A tryptophan on one of the target's strands lay where the nanobody's CDR1, CDR2 and framework converged in the starting complex. The target was Immunity protein 27 of a polymorphic toxin system from Pseudomonadota, possibly a single domain of it. All complexes described here were modeled, and every binding outcome was predicted from them rather than measured.

Target sequence: MNRKPNIKEAVLIGNWIEKDGSVIQDSVCEQIQWLIDSYFKLIDVNGNNWSALYKNPDDGSYWELTYPKSHMHGGGPPTLQRISEDEAYNRYNVGSSQ

Starting nanobody: DVQLVESGGGLVNPGGSLRLSCAASGRTLAVRSMGWFRQAPGKEREFVVAIAPGGRTEDAVSLEGRFTISRDNAKNTVYLQINSLRPEDTAVYYCASLKLFAYFDDLSESDVKYWGQGTLVTVSS

Co-folded model of the target and the binder:
Amino acid sequence: MNRKPNIKEAVLIGNWIEKDGSVIQDSVCEQIQWLIDSYFKLIDVNGNNWSALYKNPDDGSYWELTYPKSHMHGGGPPTLQRISEDEAYNRYNVGSSQ
Amino acid sequence: DVQLVESGGGLVNPGGSLRLSCAASGRTLAVRSMGWFRQAPGKEREFVVAIAPGGRTEDAVSLEGRFTISRDNAKNTVYLQINSLRPEDTAVYYCASLKLFAYFDDLSESDVKYWGQGTLVTVSS
């Protein structure tokens, strides 16, 4: 689903759902996929933690991709969460990327 | 854009081992699920093994643990270690970047975002 976050959204929590005996991704997973593939700008990747930092090009906000249920078979669904500039600088190499 | 290039295929004797490599252009492999598929002559392409967010790996049960995936983040490279090779392992092996949120049960081609070009493994009979 090709939808930008509205100003009230600070977290997008993807889920896997069961339909007719199959596991499929929900619409928030699809939204996260579109945001990170087509709209948000990749800033940095922490491969050891399986996380990544993105920036919303319209308002400059920072968003972190994580897998909070990574213990699940298949690594679990993603979460994309707005974080503060301070948190972004603390966790990622942000300072000179612009 | 992601380009995946496999290498390391060749002719091997039964019981031997082989290590395939998959080099990727781009930096996003570190947070994507990666996998290996194979296609034997006259058969459909089938799932072999994958590595998921958090580092968890899953393999096709029928392969009896003979196939191991690993990842080297510094080289942006994924490996497939194949042990105890059998003639029925003869196939073209494909590296695959999976959809970010692929569920690993019954993985199929529909779960793949980007395919490599493939590398041929031939096990003599």
């Amino acid at each position: 689903m090709n939808r930008k976050p509205n100003i009230k959204e600070a977290v997008l929590i993807g889920n896997w759902i069961e339909k007719d005996g199959s596991v499929i991704q929900d619409s928030v997973c699809e939204q996260i996929q579109w945001l990170i593939d087509s709209y948000f700008k990749l800033i940095d990747v922490n491969g050891n933690n399986w996380s990544a930092l993105y920036k919303n090009p319209d308002d400059g906000s920072y968003w972190e991709l994580t897998y909070p249920k990574s213990h699940m078979h298949g690594g679990g669904p993603p979460t994309l969460q707005r974080i503060s500039e301070d948190e972004a600088y603390n966790r990622y190499n942000v300072g000179s990327s612009q | 854009d992601v380009q995946l290039v496999e290498s390391g295929g060749g002719l091997v004797n039964p019981g031997g081992s082989l290590r395939l490599s998959c080099a990727a252009s781009g930096r996003t492999l570190a947070v994507r699920s990666m996998g290996w598929f194979r296609q034997a002559p006259g058969k459909e392409r089938e799932f072999v093994v994958a590595i998921a967010p958090g580092g968890r790996t899953e393999d096709a049960v029928s392969l009896e643990g003979r196939f191991t995936i690993s990842r080297d983040n510094a080289k942006n490279t994924v490996y497939l270690q194949i042990n105890s090779l059998r003639p029925e392992d003869t196939a073209v092996y494909y590296c695959a970047s999976l959809k970010l949120f692929a569920y690993f049960d019954d993985l199929s081609e529909s779960d793949v975002k980007y395919w490599g070009q493939g590398t041929l493994v031939t096990v003599s009979s």

Numbering runs sequentially along each chain, without an antibody scheme, and all mutations were in the binder. The tryptophan, W50, was covered by binder V31, P53 and R71. CDR3 reached across target W16, a helix bearing C29 and Q33, and a loop containing H73 and G74, while binder R32 and K113 formed salt bridges with target D37.

The first variant, G55E+A102P, replaced a CDR2 glycine that grazed target W50 and a CDR3 alanine that grazed target G74. It came out ahead in the prediction and became the current lead. E55 hydrogen-bonded to W50, while P102 lightly touched target W16 and G74. The new bond or a stiffer CDR3 may have outweighed the contacts that binder L100 and F101 lost with the helix.

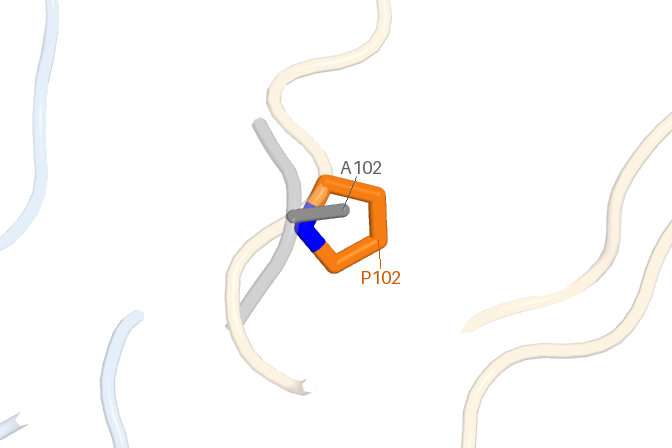
A102P, with no target residue near enough to draw; close-ups show old side chains in gray, new ones in orange and target residues in blue. The close-ups each come from a single predicted structure, whose polar contacts are dashed; the text counts only contacts that most of the models share.

F104E+K113Q changed a CDR3 ring resting on target G74 and the lysine paired with target D37. Predicted affinity fell sharply, and the binder could not be placed reliably. Losing either the ring or the salt bridge could have been responsible.

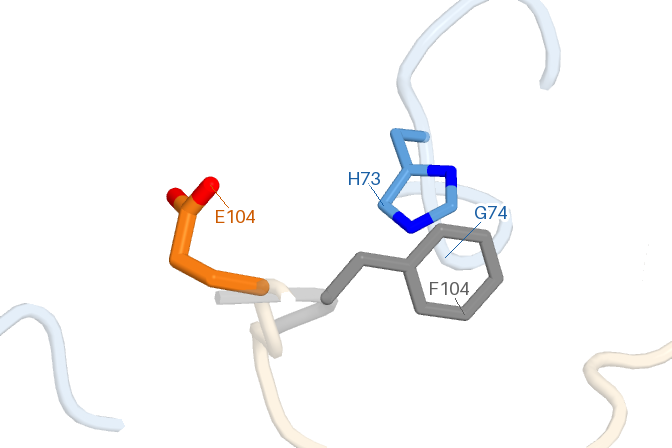
F104E beside target H73 and G74.

I51K+Y103D altered a CDR2 isoleucine that brushed target W50 and a CDR3 tyrosine lying against target V23 and H73. It underperformed badly in silico. Neither new residue held a contact, and the binder shifted, drawing its V31 off W50. Charges probably made poor substitutes for these bulky, largely nonpolar side chains.

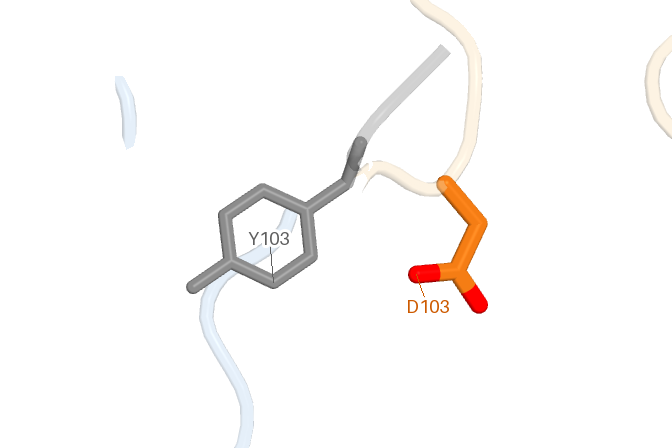
Y103D, with the old binder overlaid on the new pose and no target residue within drawing range.

K99G removed a CDR3 side chain that had no lasting contact with the target. It was predicted to destabilize the complex severely, leaving no dependable pose. Contacts did not explain this, though glycine may have made the loop too flexible.

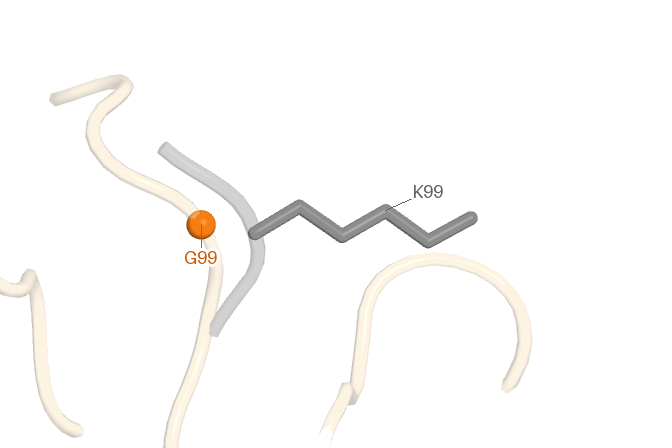
K99G overlaid on the earlier pose, with no target residue near enough to draw.

F104H exchanged only the ring on target G74. The variant came out far behind in the prediction, with its binding mode unresolved. Aromaticity was apparently insufficient, since histidine is smaller and more polar than phenylalanine.

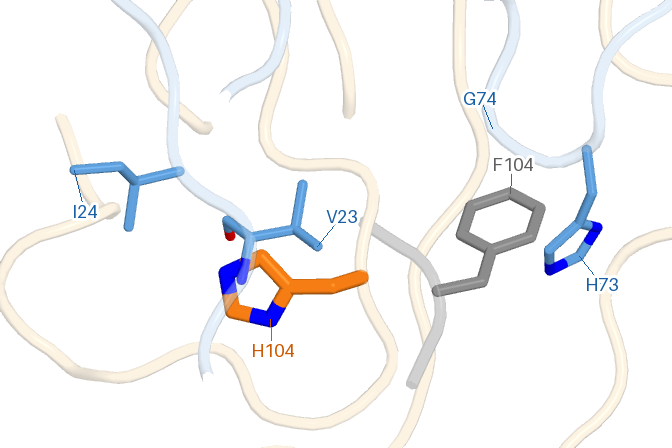
F104H near target V23, I24, H73 and G74.

A52M+F101T enlarged a CDR2 alanine touching target G74 and shrank a CDR3 phenylalanine that now only skimmed target W16. Predicted affinity rose, making this the current lead. M52 still lay on G74 and T101 made glancing contacts, while binder Y103 left target H73. Methionine may have covered the glycine better, or shedding an underused ring may have let CDR3 settle.

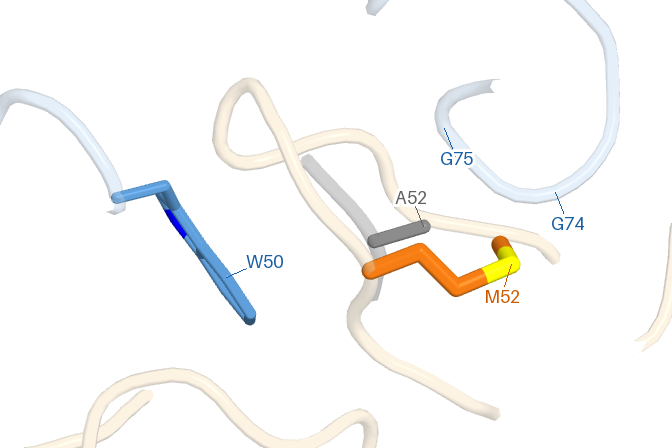
A52M near target W50, G74 and G75.

R27K+R56L replaced arginines in CDR1 and CDR2 that hydrogen-bonded to the backbone of target D37 and H71, respectively. It underperformed the current lead in silico. K27 barely reached D37, and L56 only brushed the target loop around M72. Arginine's reach and hydrogen-bond donors probably mattered at one or both sites.

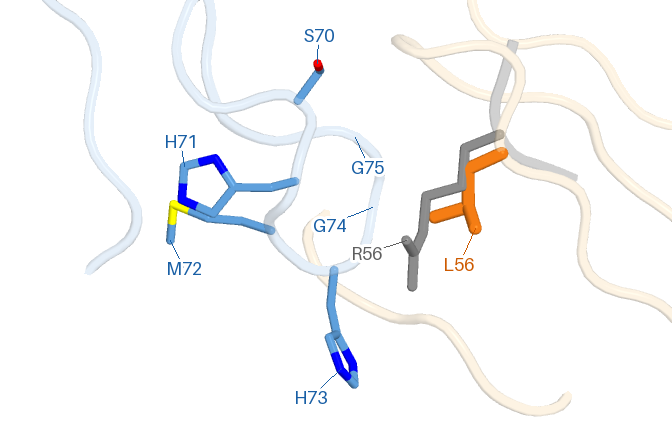
R56L beside the target loop from S70 to G75.

G54A+R56S changed the same CDR2 arginine and a glycine lying loosely by target W50 and S70. Predicted affinity dropped steeply, and no credible pose emerged. Serine was probably too short to reach the target backbone, and alanine may have strained the CDR2 turn.

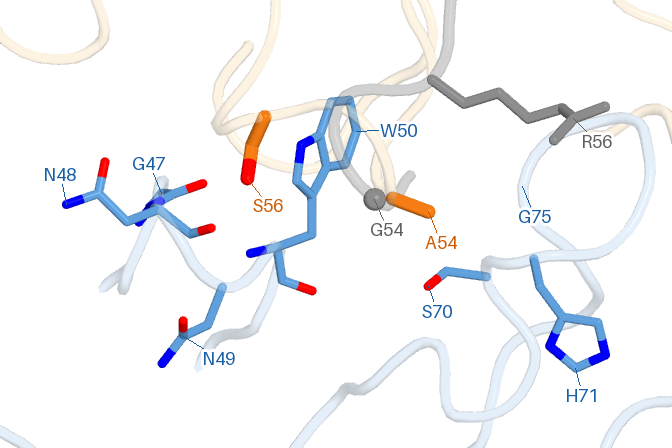
G54A+R56S overlaid on the earlier pose, near target W50, S70, H71 and G75.

In R27L+S33A, CDR1 gave up the arginine bonded to target D37 and a serine at the edge of target W50. The prediction put it far behind, with no trustworthy placement. Leucine cannot donate a side-chain hydrogen bond, although the lost serine hydroxyl could also have mattered.

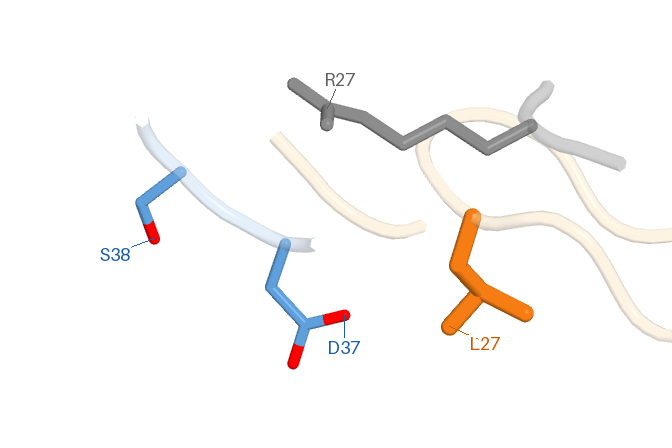
R27L beside target D37 and S38.

L100G+F104I altered a CDR3 leucine nestled among target W16, C29, Q33 and P78, along with the ring now against target H73. It was predicted to destabilize the complex greatly, and its position was uncertain. Glycine would have emptied a largely nonpolar pocket, and isoleucine offered no flat face to the target loop.

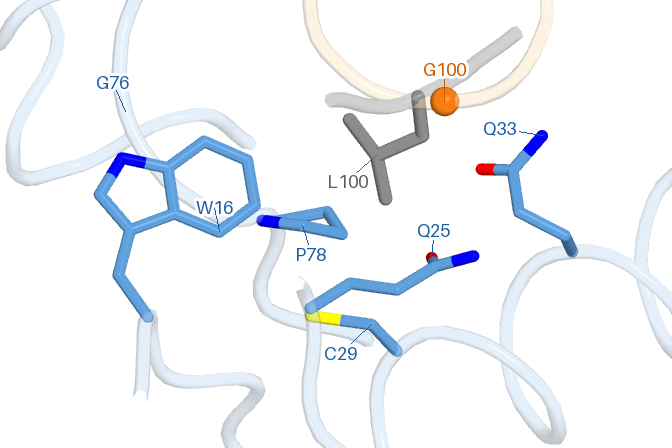
L100G overlaid on the earlier pose, among target W16, Q25, C29, Q33 and P78.

P102L replaced the proline, by now seated against target W16, V23 and I24. Predicted affinity fell a long way. L102 made a backbone hydrogen bond with target G74, but binder L100 lost W16 and C29. Proline had probably held CDR3 in a shape that served its neighbors too.

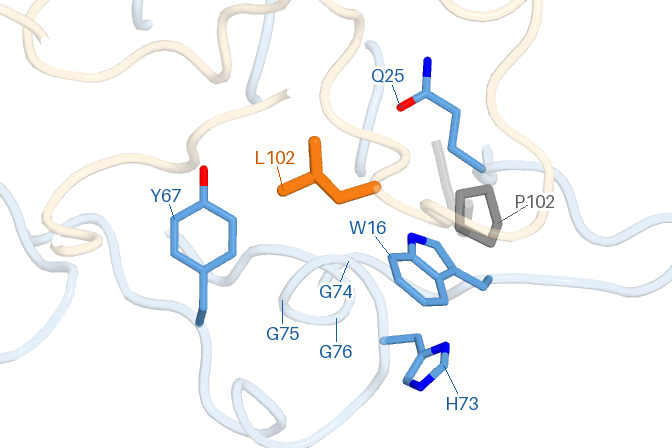
P102L near target W16, Q25, Y67 and H73 to G76.

F104Y added a hydroxyl to the ring against target H73. It outperformed the current lead in silico and took its place. Y104 rested on target G74, and binder L100 gained a backbone hydrogen bond to target Q25. The hydroxyl had no evident partner, so the benefit may have come from subtly reseating CDR3.

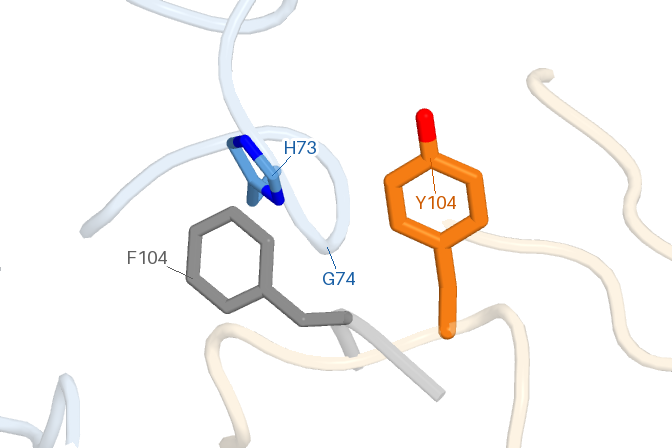
F104Y beside target H73 and G74, with the old binder overlaid on the new pose.

L100Y+Y104F enlarged the leucine in the target's W16 pocket, with its bond to Q25, and removed the hydroxyl from the ring on target G74. It came out behind in the prediction. Y100 kept the pocket packing and hydrogen-bonded to target Y67, and F104 stayed on G74, but binder Y103 lost a hydrogen bond to target V23 and binder K113 its salt bridge. Undoing F104Y plausibly contributed.

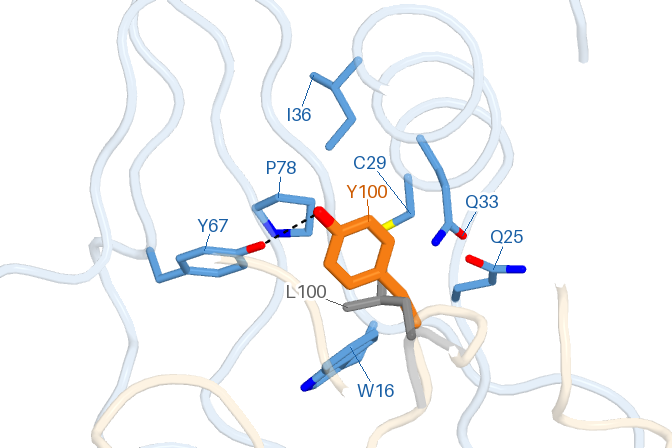
L100Y among target W16, Q25, C29, Q33, Y67 and P78.

E58Y+L100Y paired the same pocket mutation with replacement of a CDR2 glutamate that no longer held any target contact. It was predicted to stabilize the complex and became the current lead. Y58 lay on target G74 and hydrogen-bonded to its backbone, Y100 again bonded to target Y67, and binder R56 engaged target M72. These gains apparently outweighed losses that included the K113 salt bridge. Since L100Y appeared with opposite outcomes, its own contribution remained unsettled.

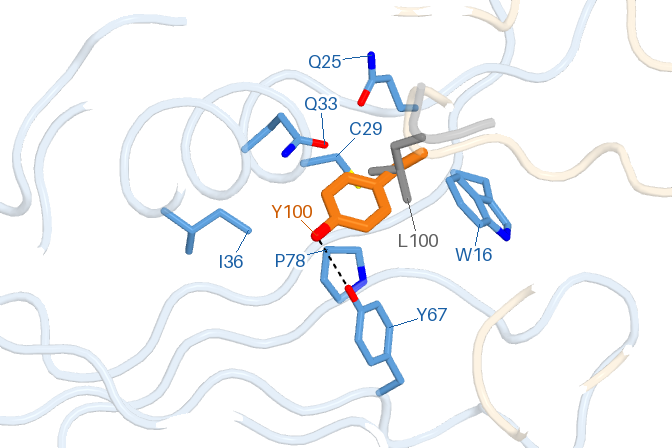
L100Y, here accompanying E58Y, among target W16, Q25, C29, Q33, Y67 and P78.

P102Y put an aromatic side chain in place of the proline against target W16, V23 and I24. Predicted affinity fell. Y102 touched W16, V23 and target H73, but binder R27 lost a salt bridge to target D37 and binder R56 released target M72. As with leucine, the loss of proline's constraint seemed to be felt elsewhere.

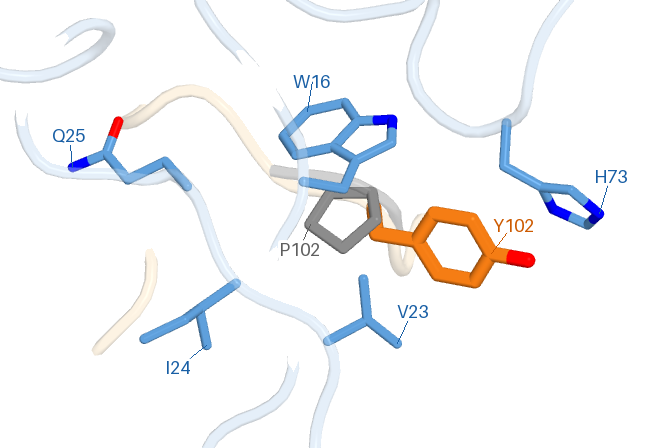
P102Y near target W16, V23, I24, Q25 and H73.

M52L+Y100L changed the methionine on target G74 and the pocket tyrosine bonded to target Y67. It underperformed heavily in silico and could not be positioned with confidence. Leucine had served at 100 before, which cast suspicion on the branched side chain at 52, but neither mutation was isolated.

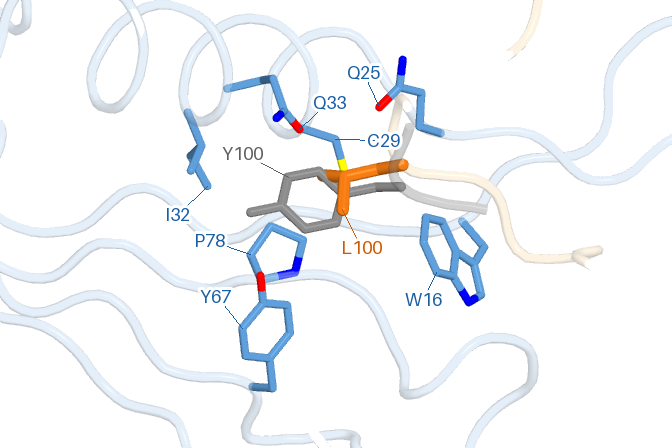
Y100L among target W16, Q25, C29, Q33, Y67 and P78.

P53N+P102M replaced the CDR2 proline against target W50, Y67 and G75 and the CDR3 proline against target W16, V23 and I24. Predicted affinity plunged, and no convincing pose remained. Both loops had probably lost rigidity along with snug packing.

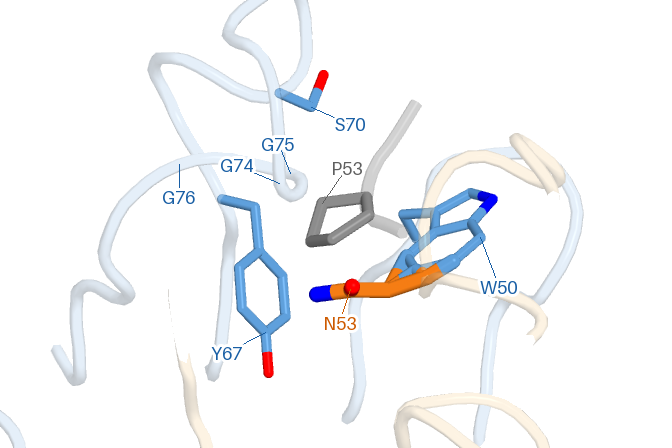
P53N near target W50, Y67, S70 and G74 to G76.

The best design overall carried A52M+G55E+E58Y+L100Y+F101T+A102P+F104Y. It came out far ahead of the start in the prediction, with a confidently modeled interface.

Its sequence: DVQLVESGGGLVNPGGSLRLSCAASGRTLAVRSMGWFRQAPGKEREFVVAIMPGERTYDAVSLEGRFTISRDNAKNTVYLQINSLRPEDTAVYYCASLKYTPYYDDLSESDVKYWGQGTLVTVSS

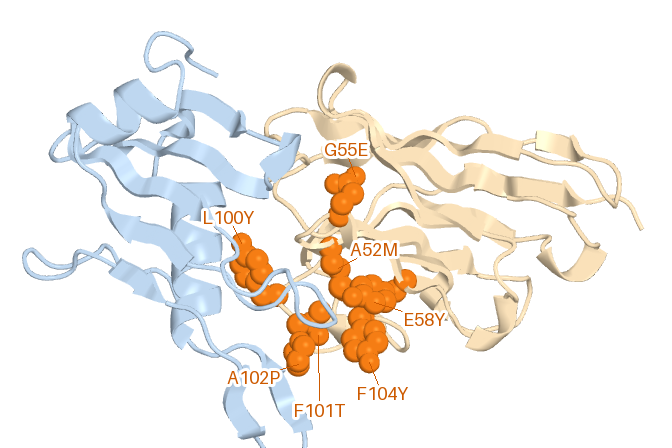
The final complex, with the target in pale blue, the binder in pale orange and side chains that differ from the start as orange spheres.

For this target, the predictions favored a large, mostly nonpolar side chain at binder position 100, in the pocket formed by target W16, C29, Q33 and P78, with tyrosine also able to hydrogen-bond to Y67. Beside it they favored proline at 102 and retained tyrosine at 103, against the target's V23 strand. The target's glycine-rich loop, whose backbone has little side-chain cover, suited broad contact from binder M52, Y58 and Y104, with a six-membered ring preferred at 104. Target W50 was served by nonpolar binder V31 and P53, by R71, and by a hydrogen bond from E55. Arginines at binder 27, 32 and 56 supplied partners for target D37 and the H71–M72 backbone.

Single mutations argued against glycine at 99, histidine at 104, and leucine or tyrosine at 102. Paired mutations warned, less decisively, against acids at 103 or 104, emptying the pocket at 100, and replacing R27, P53 or R56.